# Designing a minibinder for an ALG13 homolog

The target is the UDP-N-acetylglucosamine transferase subunit ALG13 homolog from Syrphini.

Target sequence: MIQLKSIYVTVGTTKFDALIEKIFSDDILLLLRRRGCKKITVQYGTGKAPPVNKAQNYGIAVEIYQFKFGPERTDIINSDLTIGHAGAGTCMDILKNKKPGLVVVNDTLMDNHQVELAEQLAKDSYIFQCNLSSLEKSLKVLDFETLVPYEKGRGMPAFISHLREMMRT

Starting binder, the first template: MDREELFELLLEYFERYSLEDFEEDLKELAEEIDDPFEKLYIDSLIEILRTFVFLKENYPDEYGDITKEDLARYFVAFYM

A model of the two together, with the target as the first chain:
Amino acid sequence: MIQLKSIYVTVGTTKFDALIEKIFSDDILLLLRRRGCKKITVQYGTGKAPPVNKAQNYGIAVEIYQFKFGPERTDIINSDLTIGHAGAGTCMDILKNKKPGLVVVNDTLMDNHQVELAEQLAKDSYIFQCNLSSLEKSLKVLDFETLVPYEKGRGMPAFISHLREMMRT
Amino acid sequence: MDREELFELLLEYFERYSLEDFEEDLKELAEEIDDPFEKLYIDSLIEILRTFVFLKENYPDEYGDITKEDLARYFVAFYM
Repeated sequence: MIQLKSIYVTVGTTKFDALIEKIFSDDILLLLRRRGCKKITVQYGTGKAPPVNKAQNYGIAVEIYQFKFGPERTDIINSDLTIGHAGAGTCMDILKNKKPGLVVVNDTLMDNHQVELAEQLAKDSYIFQCNLSSLEKSLKVLDFETLVPYEKGRGMPAFISHLREMMRT
Repeated sequence: MDREELFELLLEYFERYSLEDFEEDLKELAEEIDDPFEKLYIDSLIEILRTFVFLKENYPDEYGDITKEDLARYFVAFYM
């Protein structure tokens, strides 16, 4: 199984304190240390700032920020694994940058459409998915090298056609 | 369509229609699409749009200066 030297955690504009608290639990920090983790970067959205000092007890550096607006995905590109909420944008960013992803489904934060999309991506092996209760097990047992690279050729032809149609009138 | 053409078309659209109108258009389009990846693309554009509005309205000290031009550039980069 691969080393997880650098991990990126992202929640978009949501408040997902339970995910961040779970990542920073002693059990998961110890697991990440055993996987060679040296750095966790957390984009924490509208929630509470993560507990930076806890990870230092495991030799793990922590960087945090609330938001970044823009197309740059340096934090995903520089990570060995992205762990995120199961938002459409987060899923697409993982796929487009061809990096391993584990999305954590929270039924109270997502509608059925978003859950179905995350499940389809996981069924096709583009990402892994879990919930909060299975997060630790997923980090222990999943082999992120088995994920299938997303091929970009699908694009947005309906969006382009729709935009052109709207601008004709 | 190249990136420059898409950028100019998006700017023209933003001049004619509100961002709220644009969000509703995207939602209707996503409901008509069967392909899950194209649907994921459209849902991602909706999230980018909502994030733009949210940050500009709620965090004006940091994000009050982001523009519809920045949004259009983000959409173009996302289209790739």

Every structure and outcome here reflects a computer model's view of the interface, not a laboratory measurement.

## Candidate 1

Problem: Binder L9, in helix 1, rests on target L163 and M167. What does L9→G do?

Solution: The score is about level, so the template stays. Glycine makes no steady contact, suggesting that this leucine's packing is dispensable.

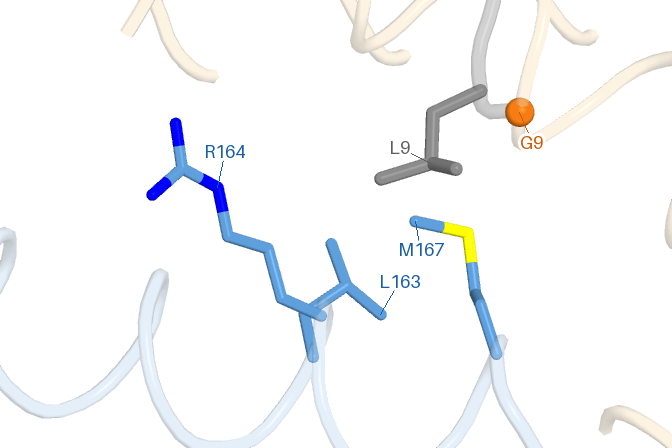
L9→G near target L163, R164 and M167, with the old side chain gray, the new one orange and target residues blue. Here and below, any dashes link polar atoms that lie close in one sampled model; some don't hold up in repeat predictions, and the text doesn't count them.

## Candidate 2

Problem: The binder's loop residue Y63 touches target F67 and F69 and hydrogen-bonds to the F67 backbone. How does Y63→F fare?

Solution: It ties with the template and is not kept. The bond disappears, but the ring touches target F67, K68 and F69, so packing may suffice.

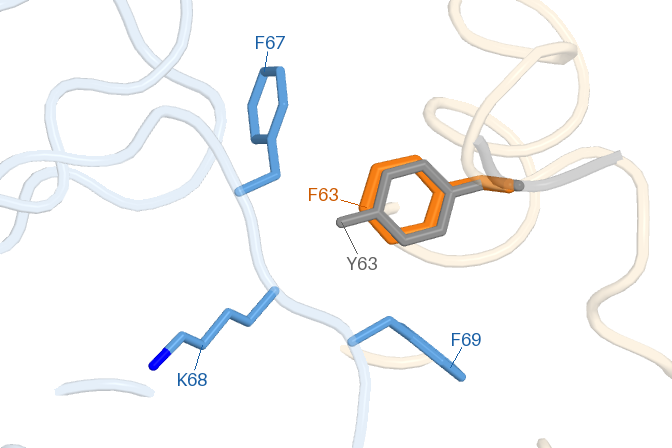
Y63→F beside target F67, K68 and F69.

## Candidate 3

Problem: In helix 4, binder F78 lies against target M92 and K96, its backbone hydrogen-bonding to K96. What follows from F78→A?

Solution: Little changes by the score, and the template stands. Alanine only grazes target K96, so the ring seems inessential.

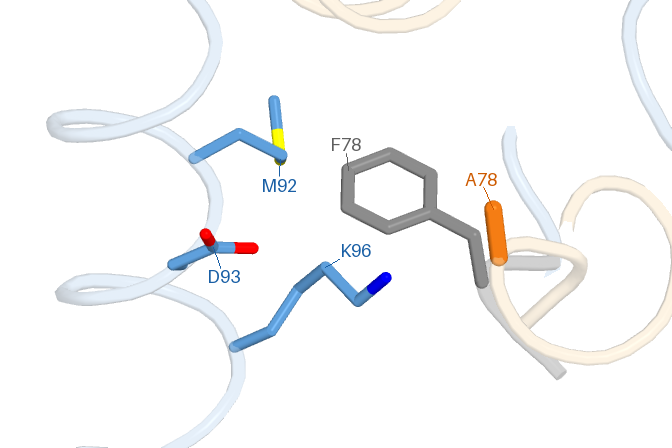
F78→A with target M92, D93 and K96.

## Candidate 4

Problem: Binder Y13 (helix 1) touches target L163, M166 and M167; F37 (helix 3), target L121, Y126, Y150 and R154; L55 (helix 3), target F67 and F69. Binder Y74 (helix 4) covers target F69 through P71, hydrogen-bonding to G70 and R73. What about Y13→L, F37→V, L55→M and Y74→E?

Solution: This candidate is far inferior by the score and is dropped. Binder L13 and M55 keep their partners, but V37 reaches only target Y150, and E74 trades its hydrogen bonds and target P71 contact for a salt bridge with R73. Losing either ring could be responsible.

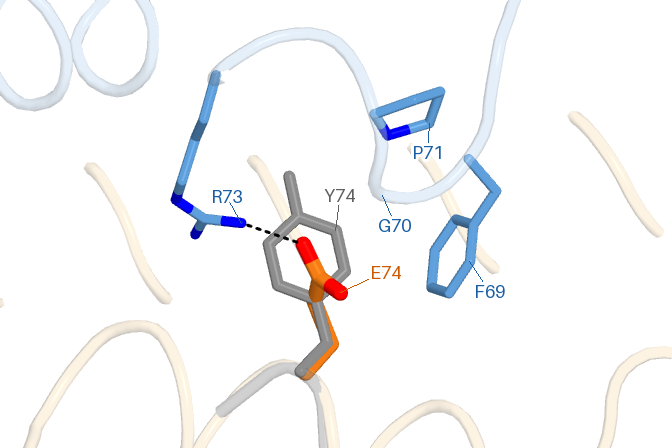
Y74→E with target F69, G70, P71 and R73.

## Candidate 5

Problem: In the binder, K39 (helix 3) touches target H113, L55 meets target F67 and F69, Y79 (helix 4) meets target M156 and I160, and terminal M80 hardly makes contact. How do K39→H, L55→F, Y79→T and M80→E compare?

Solution: The set is inferior and is discarded. Binder H39 hydrogen-bonds to target H113, F55 adds target T13, T79 exchanges target I160 for F159, and E80 stays peripheral. Binder E47 loses its hold on target A88, which may outweigh the gains.

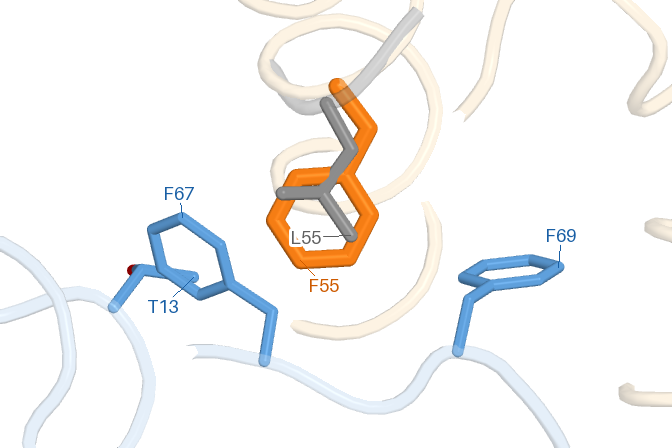
L55→F with target T13, F67 and F69.

## Candidate 6

Problem: Binder F78 still contacts target M92 and K96. What does F78→Y bring?

Solution: The score hardly moves, leaving the template in place. Tyrosine keeps the packing and hydrogen-bonds to target D93 instead of K96. As with alanine, the position appears tolerant.

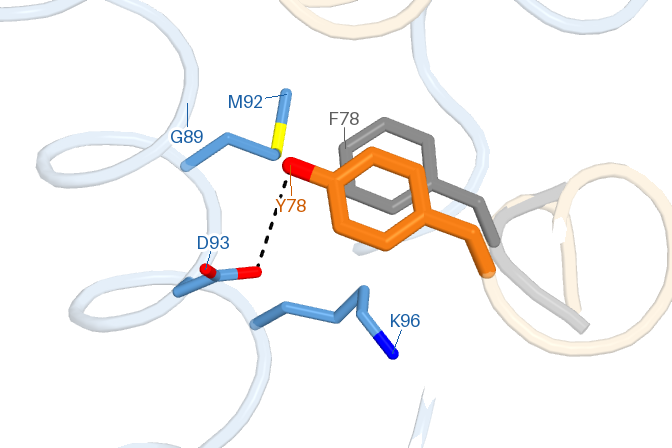
F78→Y with target G89, M92, D93 and K96.

## Candidate 7

Problem: Binder L10 (helix 1) touches target L163, and L26 (helix 2) target F159. In helix 3, E38 spans target M156 through A158, hydrogen-bonding to the A158 backbone, while L40 meets target A88, M92 and L121. What comes of L10→Q, L26→M, E38→H and L40→K?

Solution: The result is far inferior by the score, and none is kept. Binder Q10 and M26 retain their partners, H38 touches only target M156, and K40 shifts to target L117 and L121. A lost backbone bond and a charge on a hydrophobic patch are both plausible causes.

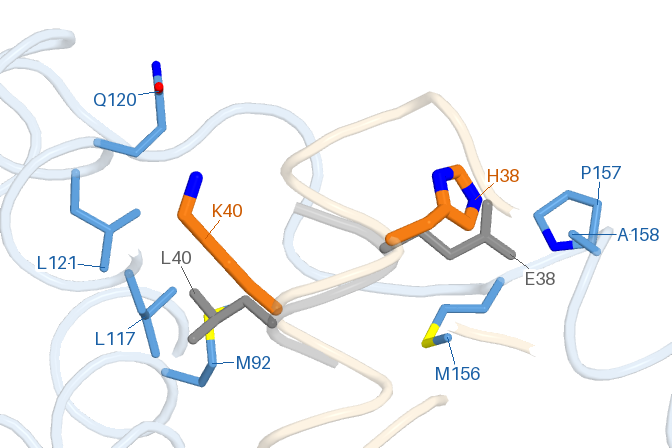
L40→K and E38→H with target M92, L117, L121, M156 and A158.

## Candidate 8

Problem: Binder L29, in helix 2, leans on target A158, F159 and H162. What happens with L29→R?

Solution: The two designs are about equal, so the template remains. Arginine finds no lasting partner, implying that this packing contributes little here.

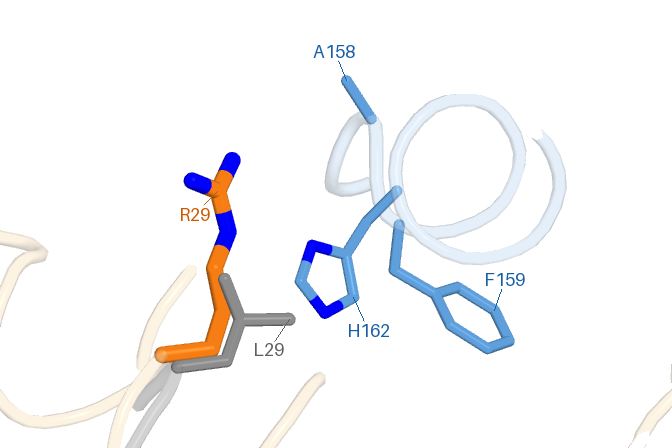
L29→R near target A158, F159 and H162.

## Candidate 9

Problem: Binder L10 touches target L163; loop residue Y17, target M166; Y41 (helix 3), target M92, G155 and M156; L55, target F67 and F69. How do L10→F, Y17→M, Y41→F and L55→F perform?

Solution: They prove inferior by the score and are left behind. Each phenylalanine broadens its contacts, with binder F41 reaching target F159 and I160, while M17 and the binder's first residue lose theirs. The contacts give no clear explanation, though L55→F also appeared in candidate 5.

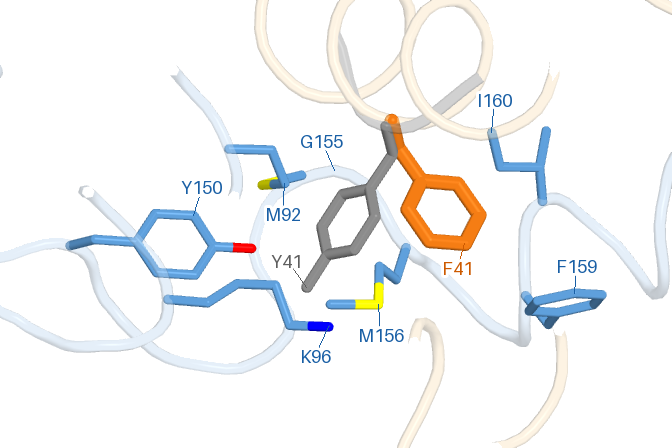
Y41→F with target M92, G155, M156, F159 and I160.

## Candidate 10

Problem: Binder Y79 sits against target M156 and I160. What is the effect of Y79→I?

Solution: This candidate is superior by the score and becomes the template. Isoleucine meets target F159 and I160, while binder F22 gains target L163 and M166. A compact, nonpolar side chain probably lets this hydrophobic target helix settle better.

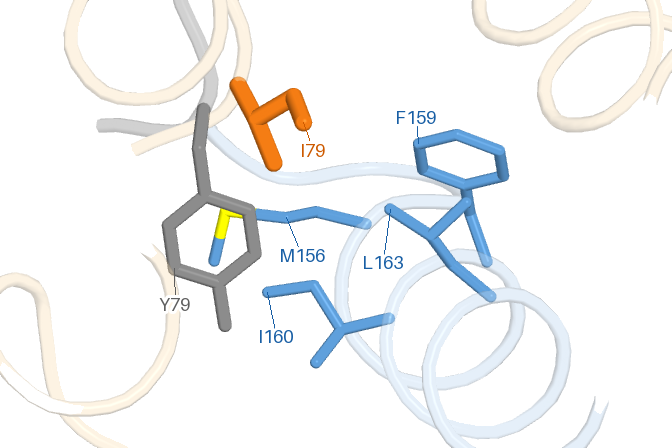
Y79→I with target M156, F159, I160 and L163.

## Candidate 11

Problem: Binder L10 now touches target M167, and I79 target F159 and I160. In helix 3, L45 meets target F159, and E47 hydrogen-bonds to the target backbone at A88 and G89. What about L10→V, L45→R, E47→D and I79→T?

Solution: The combination is inferior, and the template holds. Binder D47 preserves the bonds, but V10 only brushes target L163, R45 brings charge to target F159, and T79 touches only target M156. Poorer hydrophobic packing is a likely cause.

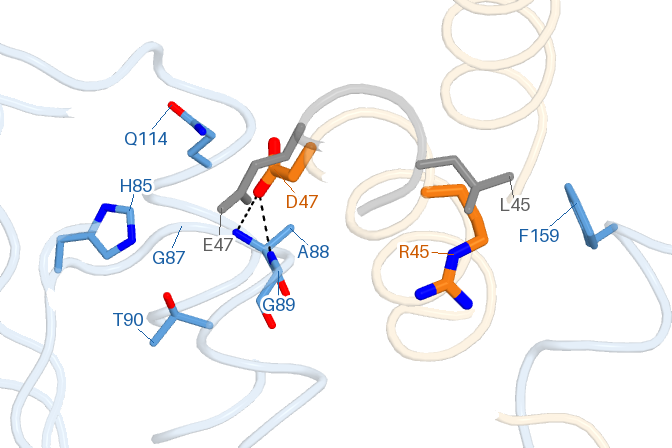
E47→D and L45→R with target G87, A88, G89 and F159.

## Candidate 12

Problem: Binder A30 (helix 2) has no steady partner, K39 skims target L117, and T51 (helix 3) touches target T13 and F69. Loop residue Y59 meets target F67 and hydrogen-bonds to target Q66. How do A30→F, K39→R, T51→E and Y59→E fare?

Solution: Together they are superior by the score, forming the new template. Binder F30 reaches target H113 and L117, R39 also settles on L117, E51 keeps its partners, and E59 retains only target F67. Covering target L117 may help, though no substitution is tested alone.

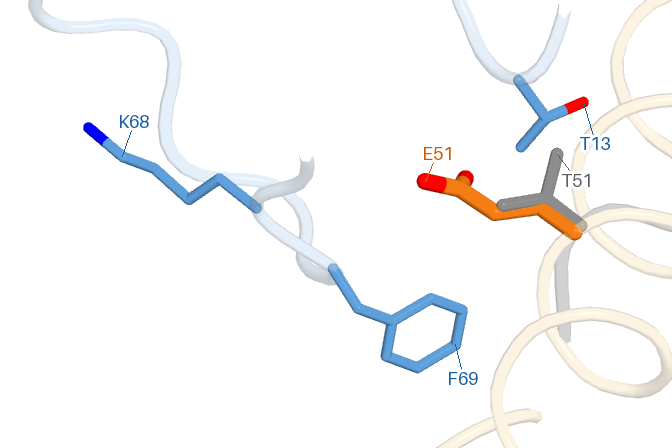
T51→E with target T13, K68 and F69.

## Candidate 13

Problem: Binder L10 touches target M167; L29, target H162 and M166; E51, target T13 and F69. Binder E38 now hydrogen-bonds to target H162 and the F159 backbone. What follows from L10→Y, L29→I, E38→Y and E51→H?

Solution: By the score, this candidate is far inferior and is set aside. Binder Y10 and H51 keep their partners, I29 retains only target M166, and Y38 bonds to target H162 but not the backbone. That loss may matter, as may binder F30 and R39 leaving target L117.

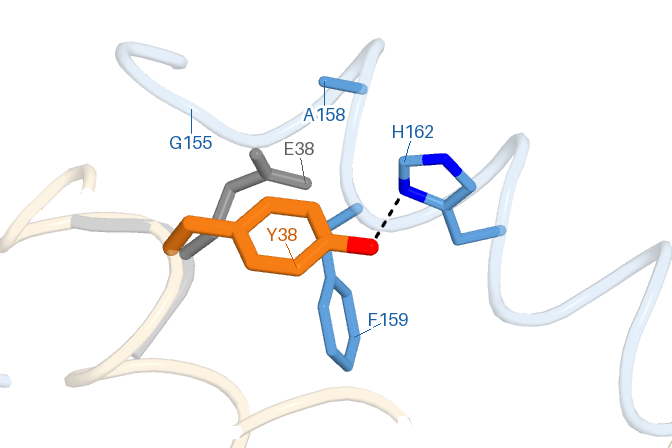
E38→Y with target A158, F159 and H162.

## Candidate 14

Problem: Binder F37 nestles among target L121, Y126, Y150 and R154, and E38 bonds to target F159 and H162. Binder I48 (helix 3) grazes target F69, and E59 touches target F67. What do F37→R, E38→R, I48→V and E59→Q do?

Solution: The template stays, as this set is far inferior. Binder R37 keeps only target Y126, adding a hydrogen bond; R38 and V48 make little or no contact; Q59 still meets target F67. Disrupting both 37 and 38 probably removes an anchor.

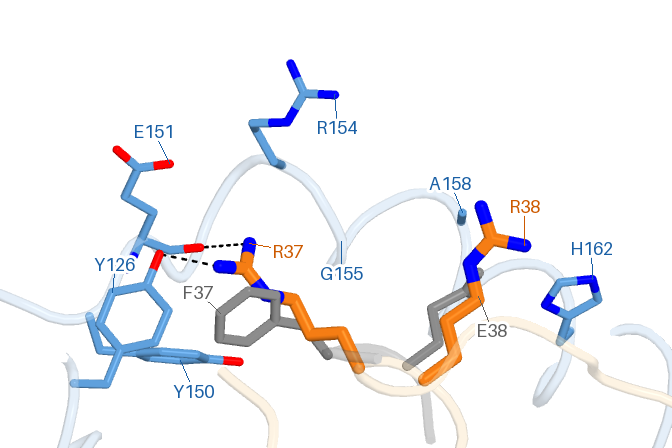
F37→R and E38→R with target Y126, Y150, R154, A158 and H162.

## Candidate 15

Problem: Binder F37 occupies the same pocket, and D43 (helix 3) hydrogen-bonds to target H113. In helix 4, Y74 bonds to target G70 and R73, and A77 touches target P71. How do F37→I, D43→M, Y74→R and A77→S compare?

Solution: They are far inferior by the score and are not adopted. Binder S77 gains a bond to the target P71 backbone, but I37 reaches only target Y150, M43 loses its hydrogen bond, and R74 puts positive charge beside target R73. An underfilled pocket and charge repulsion may both contribute.

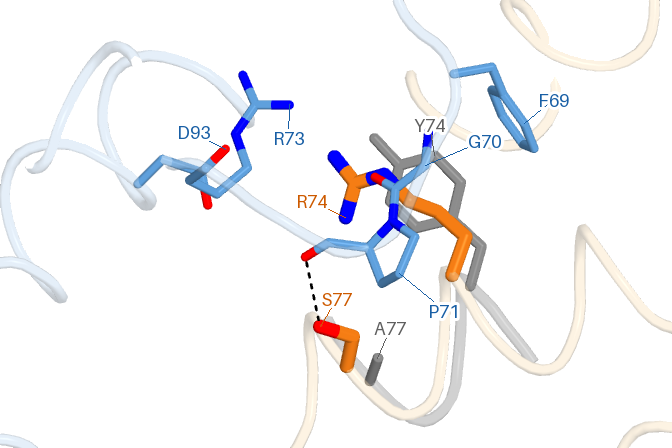
Y74→R and A77→S with target F69, G70, P71 and R73.

## What this target wants

The best design is candidate 12, carrying Y79→I, A30→F, K39→R, T51→E and Y59→E.

Final sequence: MDREELFELLLEYFERYSLEDFEEDLKELFEEIDDPFERLYIDSLIEILREFVFLKENEPDEYGDITKEDLARYFVAFIM

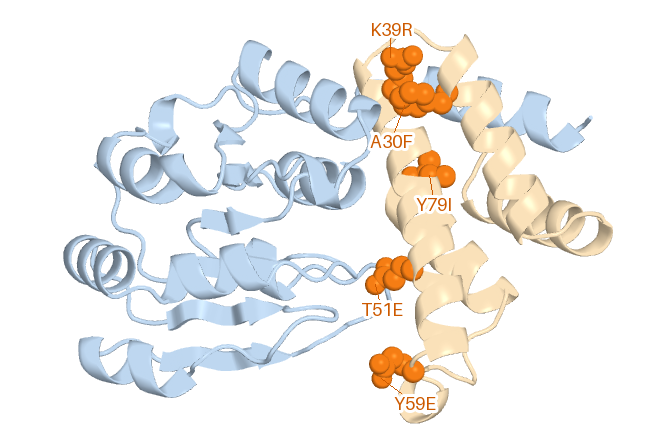
The final complex, target pale blue and binder pale orange, with side chains that differ from the start as orange spheres.

The predictions favor isoleucine over tyrosine at binder position 79, against target F159 and I160. They also appear to favor an aromatic ring at 37, glutamate at 38 bonding to the target backbone, and tyrosine at 74 beside target R73. Every candidate altering one of those three is far inferior, although always with other substitutions present.

The best model also uses binder F30 and R39 over target L117, hydrophobic L40 and L45, and acidic E47 against the target backbone at A88 and G89. Binder positions 9, 29, 63 and 78 tolerate the single substitutions tried in the starting design. On evidence from combinations alone, the predictions discourage positive charge at 40, 45 or 74, phenylalanine at 55 and threonine at 79.